The target was a CARD domain-containing protein: YNLKNVIAFLTDSKLEEVRAEFIKRISTTVISQLLDDLLHQRILGDEELEEVNVKNKRQDQARMLIDNVRRKGPEASRLLIDFLLARDTYLAEQLGLQNVPAD

The starting binder was a nanobody, numbered sequentially along its chain: QVQLVESGGGLVQAGGSLRLSCVVSGSISNILGMGWYRQAPGKQRELVAAILYDGSTFYVDSVKGRFTISKDNAKKTVYLQMNSLKPEDTADYFCNLVTSGGRLQEVWGQGTQVTVSS

Computed backbone of the complex, before any changes:
């Protein structure tokens, strides 16, 4: 065990808990930004990105995004949360995904 | 810069208790979690307990029920309450934190020695 791995496992559990609200609330703009971030970090590939983009409805795109990331494992789930905190801090905070403030 | 300063180590008889403190100082971004490691002579450093930003905790089996990790956000401090101490708990104890900064970043303290006498 190490702290990074424990954080990754518990973070993925948190994503599972908030999945429904993530799908309900995330905007199309933030979905696009997250997909770009995840592709840049090579968490998702071009095929997985296309699976999201071919969906017509925002909720279907959001569902495909979070489910694809979670299937990649706990480290991918942690990175999704980091990107969401950067792209939509308000939503991340409402989902309880924010870190404890240091200052 | 972020610094971690441990305190509270010392010599204690078996069955006794100690509380370790880890004070976070300096300017710090998002802390994902904090934890305590220990390293006994001739052994690898091992995670003992962790606490995440949302209050979730983790303990290794050897300390579960005896050790409690907690935090005080106002004091920027993480504690490890160690009860029912055993000689095998003798080690250097290190505070560690993980922060988000694009990639996971770790910060380590210098450690505090715990010695449990029989």
């Amino acid at each position: 065990y190490n702290l990074k791995n424990v954080i990754a496992f518990l973070t993925d559990s948190k994503l599972e808990e908030v999945r429904a609200e993530f799908i309900k609330r995330i905007s199309t703009t933030v979905i696009s930004q997250l997909l770009d971030d995840l592709l840049h970090q090579r968490i998702l590939g071009d095929e997985e990105l296309e699976e999201v983009n071919v969906k017509n409805k925002r909720q279907d795109q959001a569902r495909m995004l979070i489910d694809n990331v979670r299937r990649k494992g706990p480290e991918a789930s942690r990175l999704l949360i980091d990107f969401l905190l950067a792209r939509d801090t308000y939503l991340a905070e409402q989902l309880g995904l924010q870190n404890v403030p240091a200052d | 810069q972020v610094q971690l300063v441990e305190s509270g180590g010392g010599l204690v008889q078996a069955g006794g208790s100690l509380r370790l403190s880890c004070v976070v100082s300096g300017s710090i971004s998002n802390i994902l979690g904090m934890g305590w490691y220990r390293q006994a002579p001739g052994k690898q450093r091992e995670l003992v307990a962790a606490i995440l930003y949302d209050g979730s905790t983790f303990y290794v089996d050897s300390v579960k029920g005896r050790f409690t990790i907690s935090k005080d956000n106002a004091k920027k401090t993480v504690y490890l309450q160690m009860n029912s101490l055993k000689p095998e708990d003798t080690a250097d104890y290190f505070c560690n934190l993980v922060t988000s900064g694009g990639r996971l970043q770790e910060v380590w303290g210098q450690g505090t020695q715990v010695t449990v006498s029989s």

All structures and binding changes were computed predictions, not laboratory measurements.

## Mutant 1: position 100

Predicted binding verdict, serine 100 to threonine in the binder: improved. In CDR3, Ser100 had hydrogen-bonded to target Asp82, whereas Thr100 rested against target Glu75. Binder Ile31 also gained a backbone hydrogen bond to target Arg78. The extra methyl group may have favored a different seating of the loops, and this mutant became the baseline.

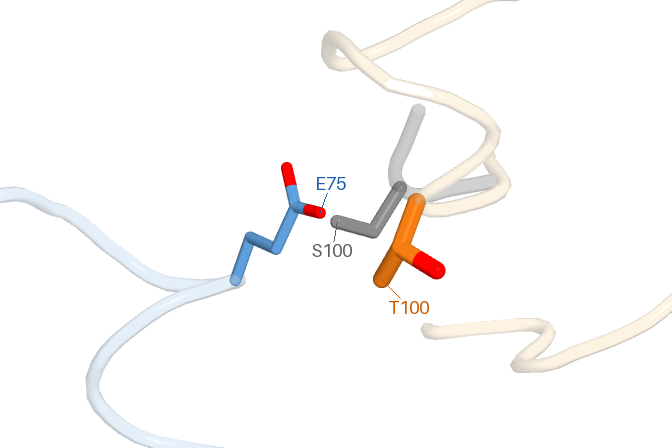
Serine 100 to threonine, with the old binder laid onto the new pose, the old side chain gray, the new one orange and target Glu75 blue. Throughout, dashed lines are the polar contacts of just the one model drawn; the discussion ignores those that don't recur across predictions.

## Mutant 2: positions 32, 33 and 54

What leucine 32 to lysine, glycine 33 to serine and aspartate 54 to serine did to predicted binding was weaken it greatly. In CDR1, Leu32 had lain against target Ile7, Pro74 and Arg78, while Gly33 grazed target Leu3 and Ile7. In CDR2, Asp54 had formed a salt bridge with target Lys14.

The mutant could not be placed reliably and was dropped. A lysine beside nonpolar residues and an arginine was plausibly unfavorable, but its effect was not isolated.

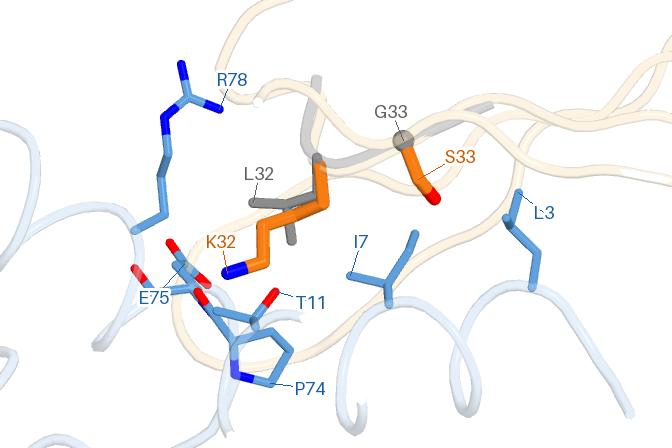
Leucine 32 to lysine and glycine 33 to serine, laid onto the earlier pose near target Leu3, Ile7, Pro74 and Arg78.

## Mutant 3: position 53

Tyrosine 53 to phenylalanine was worth a look, because it improved predicted binding. This CDR2 ring kept its contact with target Arg78 and added one with target Ile81. Removing the hydroxyl probably suited the nonpolar surface offered by the isoleucine and the arginine's hydrocarbon stem. Phe53 joined the baseline.

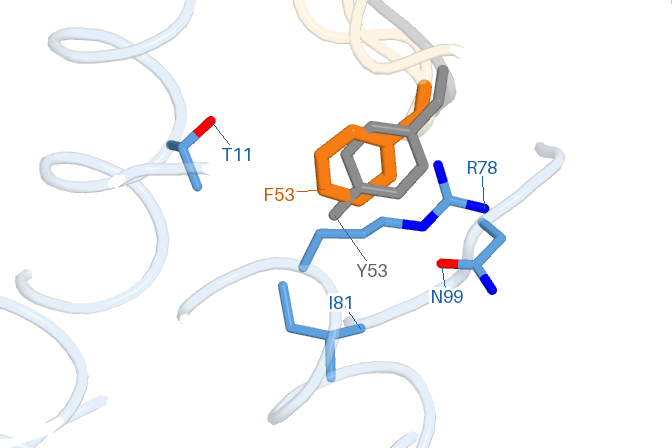
Tyrosine 53 to phenylalanine, with target Thr11, Arg78, Ile81 and Asn99.

## Mutant 4: position 28

According to the prediction, the isoleucine 28 to valine mutant bound about as well as the baseline. Neither side chain at this CDR1 position made a lasting contact with the target, so there was apparently little to lose by removing a carbon. Ile28 stayed.

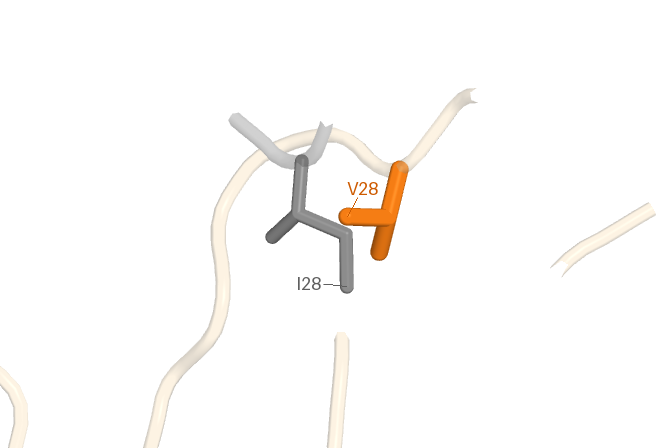
Isoleucine 28 to valine, with no target residue near enough to draw.

## Mutant 5: position 53

Phenylalanine 53 to glutamate in the binder was expected to lower affinity sharply. The ring had sat against target Arg78 and Ile81, but Glu53 only brushed target Arg78, Asn99 and Val100. Binder Ile31 also lost its backbone hydrogen bond to Arg78. Despite the nearby positive charge, no salt bridge appeared, suggesting that this site valued nonpolar surface over an opposite charge. Phe53 was retained.

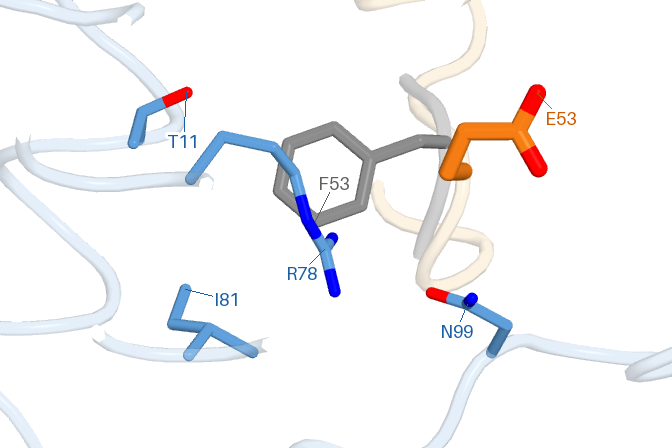
Phenylalanine 53 to glutamate, with target Thr11, Arg78, Ile81 and Asn99.

## Mutant 6: positions 33, 96 and 98

Predicted binding verdict, glycine 33 to tyrosine, asparagine 96 to valine and valine 98 to glutamine in the binder: greatly worsened. All three original residues had faced target Leu3, and Val98 in CDR3 had also met target Lys4 and Ile7. No dependable pose emerged, and the baseline stood. Tyrosine may have crowded this helix, or glutamine may have been too polar for it, but the causes could not be separated.

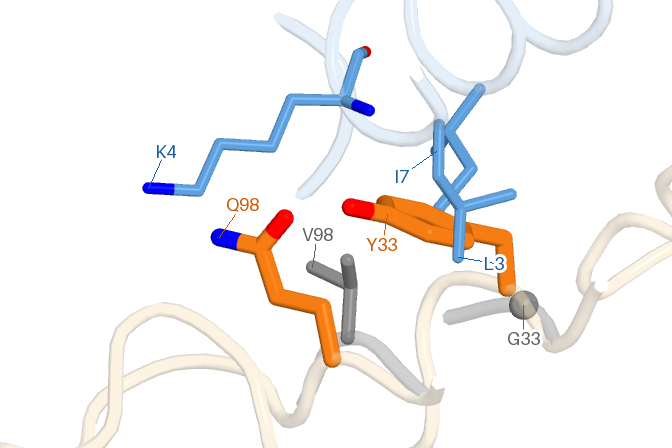
Glycine 33 to tyrosine and valine 98 to glutamine, laid onto the earlier pose near target Leu3, Lys4 and Ile7.

## Mutant 7: position 54

What aspartate 54 to leucine did to predicted binding was strengthen it. In this baseline, binder Asp54 no longer made its salt bridge and only skimmed target Lys14 and Gln98. Leu54 settled against target Lys14 and Leu97, probably exploiting the lysine's long carbon chain. Although binder Phe53 lost contact with target Ile81, Leu54 was carried forward.

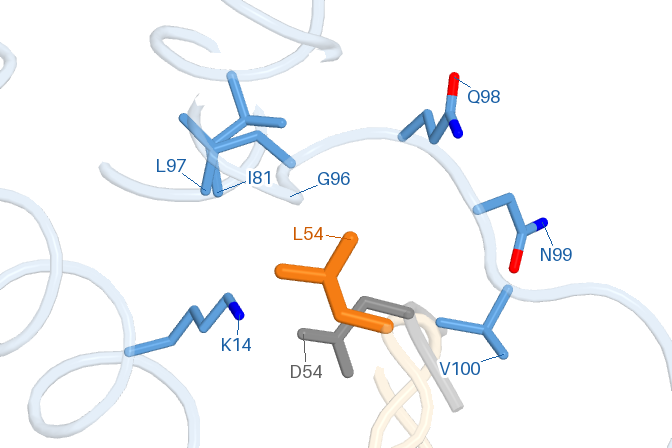
Aspartate 54 to leucine, with target Lys14, Ile81, Leu97 and Gln98.

## Mutant 8: position 98

Valine 98 to isoleucine was worth a look, because it hardly moved predicted binding. Both side chains contacted target Leu3 and Lys4, so the extra carbon seemed to fit without finding a new partner. Binder Gly102 gained a backbone hydrogen bond to target Glu75, with no evident benefit. The baseline kept Val98.

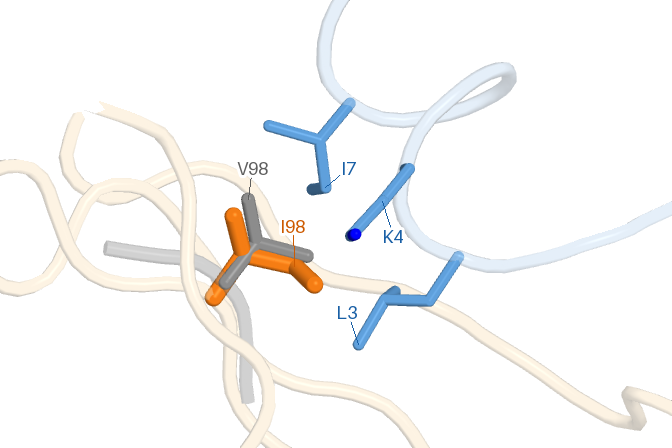
Valine 98 to isoleucine, with target Leu3, Lys4 and Ile7.

## Mutant 9: positions 50, 53 and 57

According to the prediction, the mutant combining alanine 50 to methionine, phenylalanine 53 to glutamine and threonine 57 to serine bound far worse than the baseline. Within CDR2, Ala50 had lightly touched target Leu3, Val6 and Ile7, Phe53 had leaned on target Arg78, and Thr57 had grazed target Leu10. The mutant's placement was too uncertain to assign contacts. Crowding by methionine and loss of the ring were both possible causes, and none of the mutations was kept.

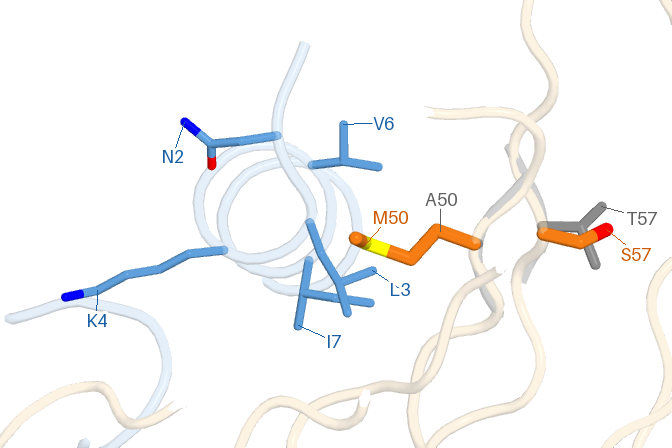
Alanine 50 to methionine and threonine 57 to serine, laid onto the earlier pose near target Leu3, Val6 and Ile7.

## Mutant 10: position 58

Phenylalanine 58 to glutamine in the binder was expected to lower affinity. Phe58 in CDR2 had spanned target Tyr1 and Val6, whereas Gln58 held only Val6. A flexible amide was probably a poor substitute for an aromatic ring beside the tyrosine, and Phe58 remained.

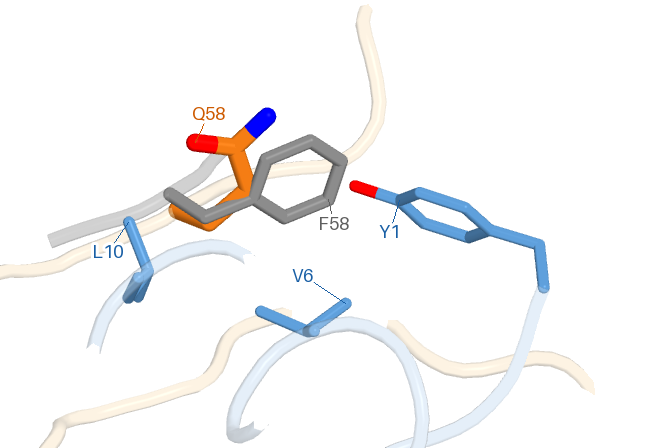
Phenylalanine 58 to glutamine, with target Tyr1, Val6 and Leu10.

## Mutant 11: position 31

Predicted binding verdict, isoleucine 31 to valine in the binder: improved. Its backbone hydrogen bond to target Arg78 persisted, and new contacts appeared elsewhere in CDR1. Binder Ser27 hydrogen-bonded to target Asp103, while binder Ile28 met target Pro101 and made a backbone hydrogen bond to Asp103. The smaller side chain may have let the target's C-terminal tail approach the loop. Val31 entered the baseline.

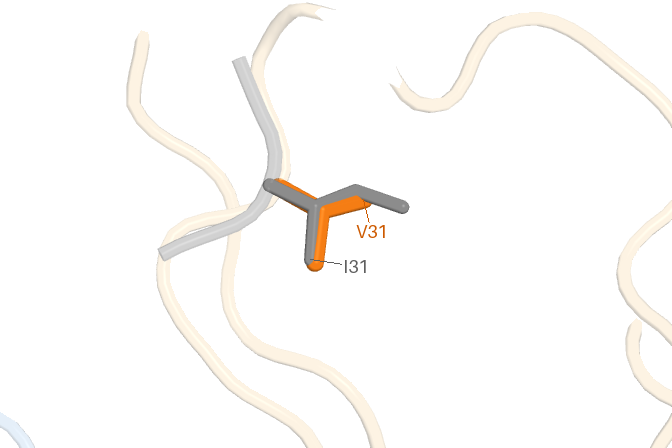
Isoleucine 31 to valine, with no target residue near enough to draw.

## Mutant 12: positions 53, 54 and 102

What phenylalanine 53 to leucine, leucine 54 to isoleucine and glycine 102 to alanine did to predicted binding was weaken it severely. Binder Phe53 had by now engaged target Arg78, Ile81, Val100 and Pro101, but Leu53 made only glancing contacts. Ile54 kept target Lys14 and traded Leu97 for Ile81, while Ala102 lost glycine's faint touch on target Glu75.

Binder Ile28 and Leu47 also parted from target Pro101 and Leu3, respectively, and new CDR3 contacts with target Ile7 and Glu75 did not compensate. Losing the ring was a plausible but unproven cause. The baseline was unchanged.

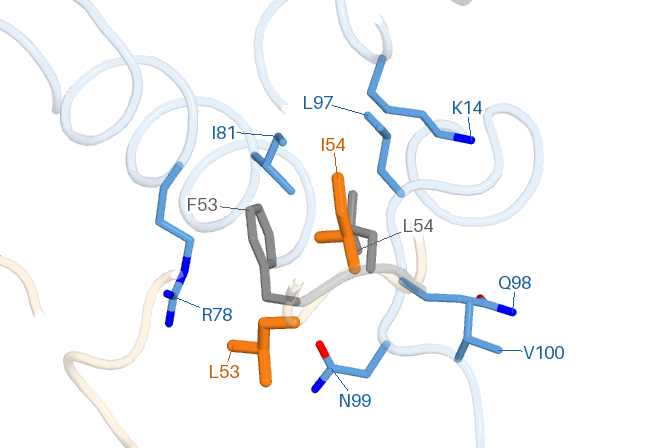
Leucine 54 to isoleucine and phenylalanine 53 to leucine, with target Lys14, Arg78, Ile81, Leu97 and Val100.

## Mutant 13: positions 99, 100 and 103

Threonine 99 to isoleucine, threonine 100 to serine and arginine 103 to glycine were worth a look, because together they improved predicted binding. Position 99 had no consistent target contact before or after. The restored Ser100 kept threonine's contact with target Glu75 and added a hydrogen bond to it. Gly103 formed a backbone hydrogen bond to that glutamate, which Arg103 had scarcely reached, and binder Gly101 did likewise. Target Ile7 gained contact with binder Val98 and lost it with Leu52.

Glycine's flexibility may have helped CDR3 curl around the carboxylate, giving serine a role it had lacked at the start. No single mutation could be credited, and all three were carried forward.

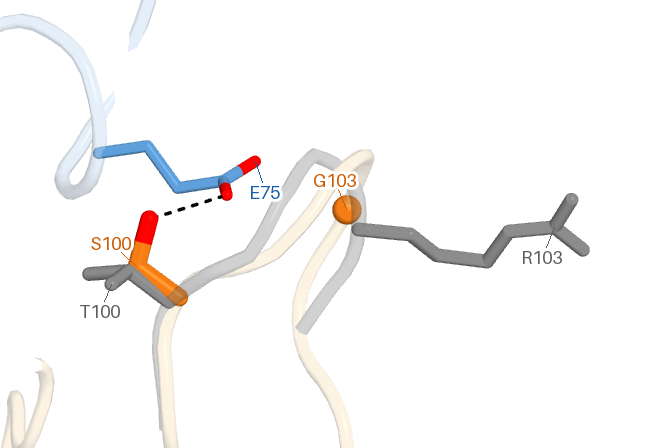
Threonine 100 to serine and arginine 103 to glycine, with target Glu75.

## Mutant 14: position 28

According to the prediction, the isoleucine 28 to valine mutant bound worse than the current baseline. Val28 lost both the contact with target Pro101 and the backbone hydrogen bond to target Asp103. Binder Phe53 left target Ile81 and Val100, and binder Ser29 lost its backbone hydrogen bond to target Arg78. Other new contacts, with target Ile7 and the Val100 backbone, fell short, so Ile28 stayed. A formerly neutral mutation had become costly, probably because this position now helped hold the target's tail.

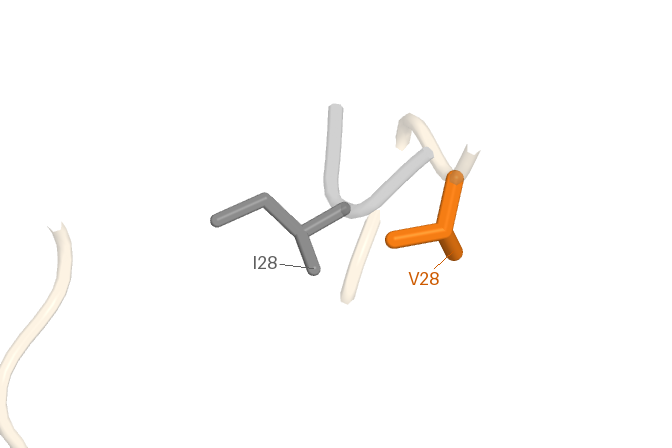
Isoleucine 28 to valine, with the old binder laid onto the new pose and no target residue near enough to draw.

## Mutant 15: positions 30, 54 and 101

Asparagine 30 to arginine, leucine 54 to tyrosine and glycine 101 to alanine in the binder were expected to lower affinity. Position 30 only brushed target Arg78 either way. Tyr54 contacted target Thr11 and Lys14 and hydrogen-bonded to the backbone of target Leu10 and Thr11, but gave up Leu97. Ala101 lost the backbone hydrogen bond to target Glu75.

Elsewhere, framework Leu47 left target Leu3 and Val6, while binder Leu32 and Leu52 picked up target Ile7. The losses apparently outweighed the gains, and the mutant was set aside.

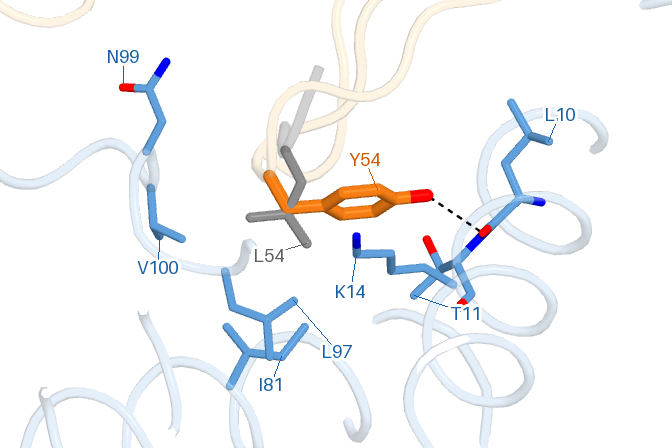
Leucine 54 to tyrosine, with target Leu10, Thr11, Lys14 and Leu97.

## Mutant 16: positions 31, 54 and 104

Predicted binding verdict, valine 31 to tyrosine, leucine 54 to isoleucine and leucine 104 to tyrosine in the binder: worsened. Tyr31 kept the backbone hydrogen bond to target Arg78 and reached target Pro101, which binder Ile28 lost. Ile54 held target Lys14 but not Leu97. Tyr104 still touched target Lys4 and Pro74, but lost the backbone hydrogen bond to Lys4 and the contact with Glu75. Binder Gly103 also lost its bond to Glu75. The larger rings may have displaced useful neighbors, and the baseline stood.

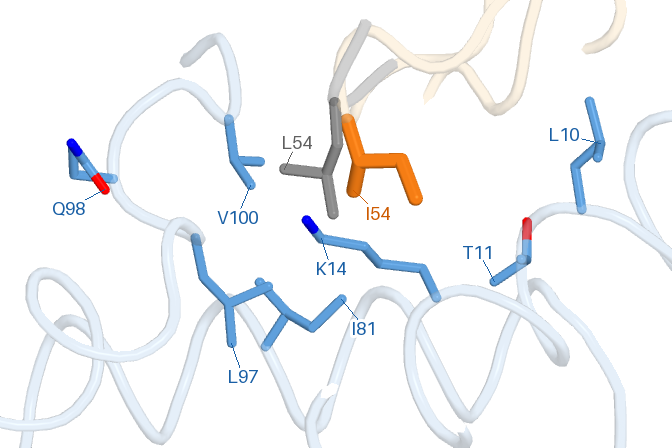
Leucine 54 to isoleucine, with target Lys14, Ile81 and Leu97.

## The resulting design and the target's preferences

The best design overall was mutant 13: QVQLVESGGGLVQAGGSLRLSCVVSGSISNVLGMGWYRQAPGKQRELVAAILFLGSTFYVDSVKGRFTISKDNAKKTVYLQMNSLKPEDTADYFCNLVISGGGLQEVWGQGTQVTVSS

It carried isoleucine 31 to valine, tyrosine 53 to phenylalanine, aspartate 54 to leucine, threonine 99 to isoleucine and arginine 103 to glycine. It was predicted to bind far better than the starting nanobody, through a confidently modelled interface.

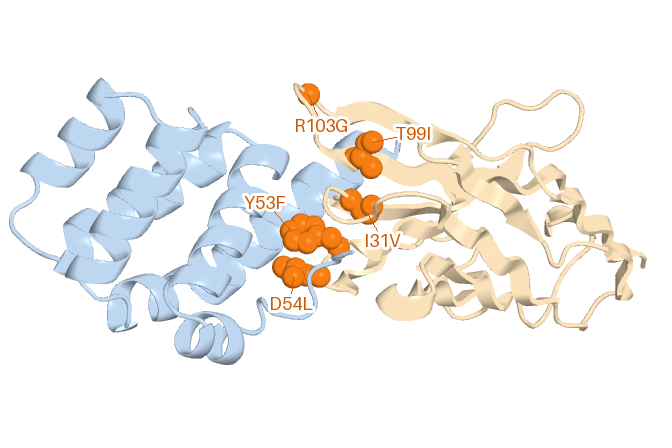
The whole final complex, with the target pale blue, the binder pale orange and side chains that differ from the start as orange spheres.

The predictions favored mostly nonpolar cover for the target's N-terminal stretch, supplied by binder Tyr37, Leu47, Leu52, an aromatic Phe58 and valine or isoleucine at 98. They favored phenylalanine at 53 against target Arg78, Ile81 and the tail, and leucine at 54 between target Lys14 and Leu97. In CDR1, a compact Val31 went with an Ile28 that held target Pro101 and Asp103. In CDR3, the small Ser100, Gly101 and Gly103 offered hydrogen bonds to target Glu75, while Leu104 linked target Lys4 and Pro74.

The predictions argued against glutamate at binder position 53, glutamine at 58 and shortening Ile28 once it engaged the tail. More tentatively, because these changes came only in combinations, they disfavored added bulk or polarity at binder positions 32, 33, 50 and 98, and replacing the CDR3 glycines at 101 and 102.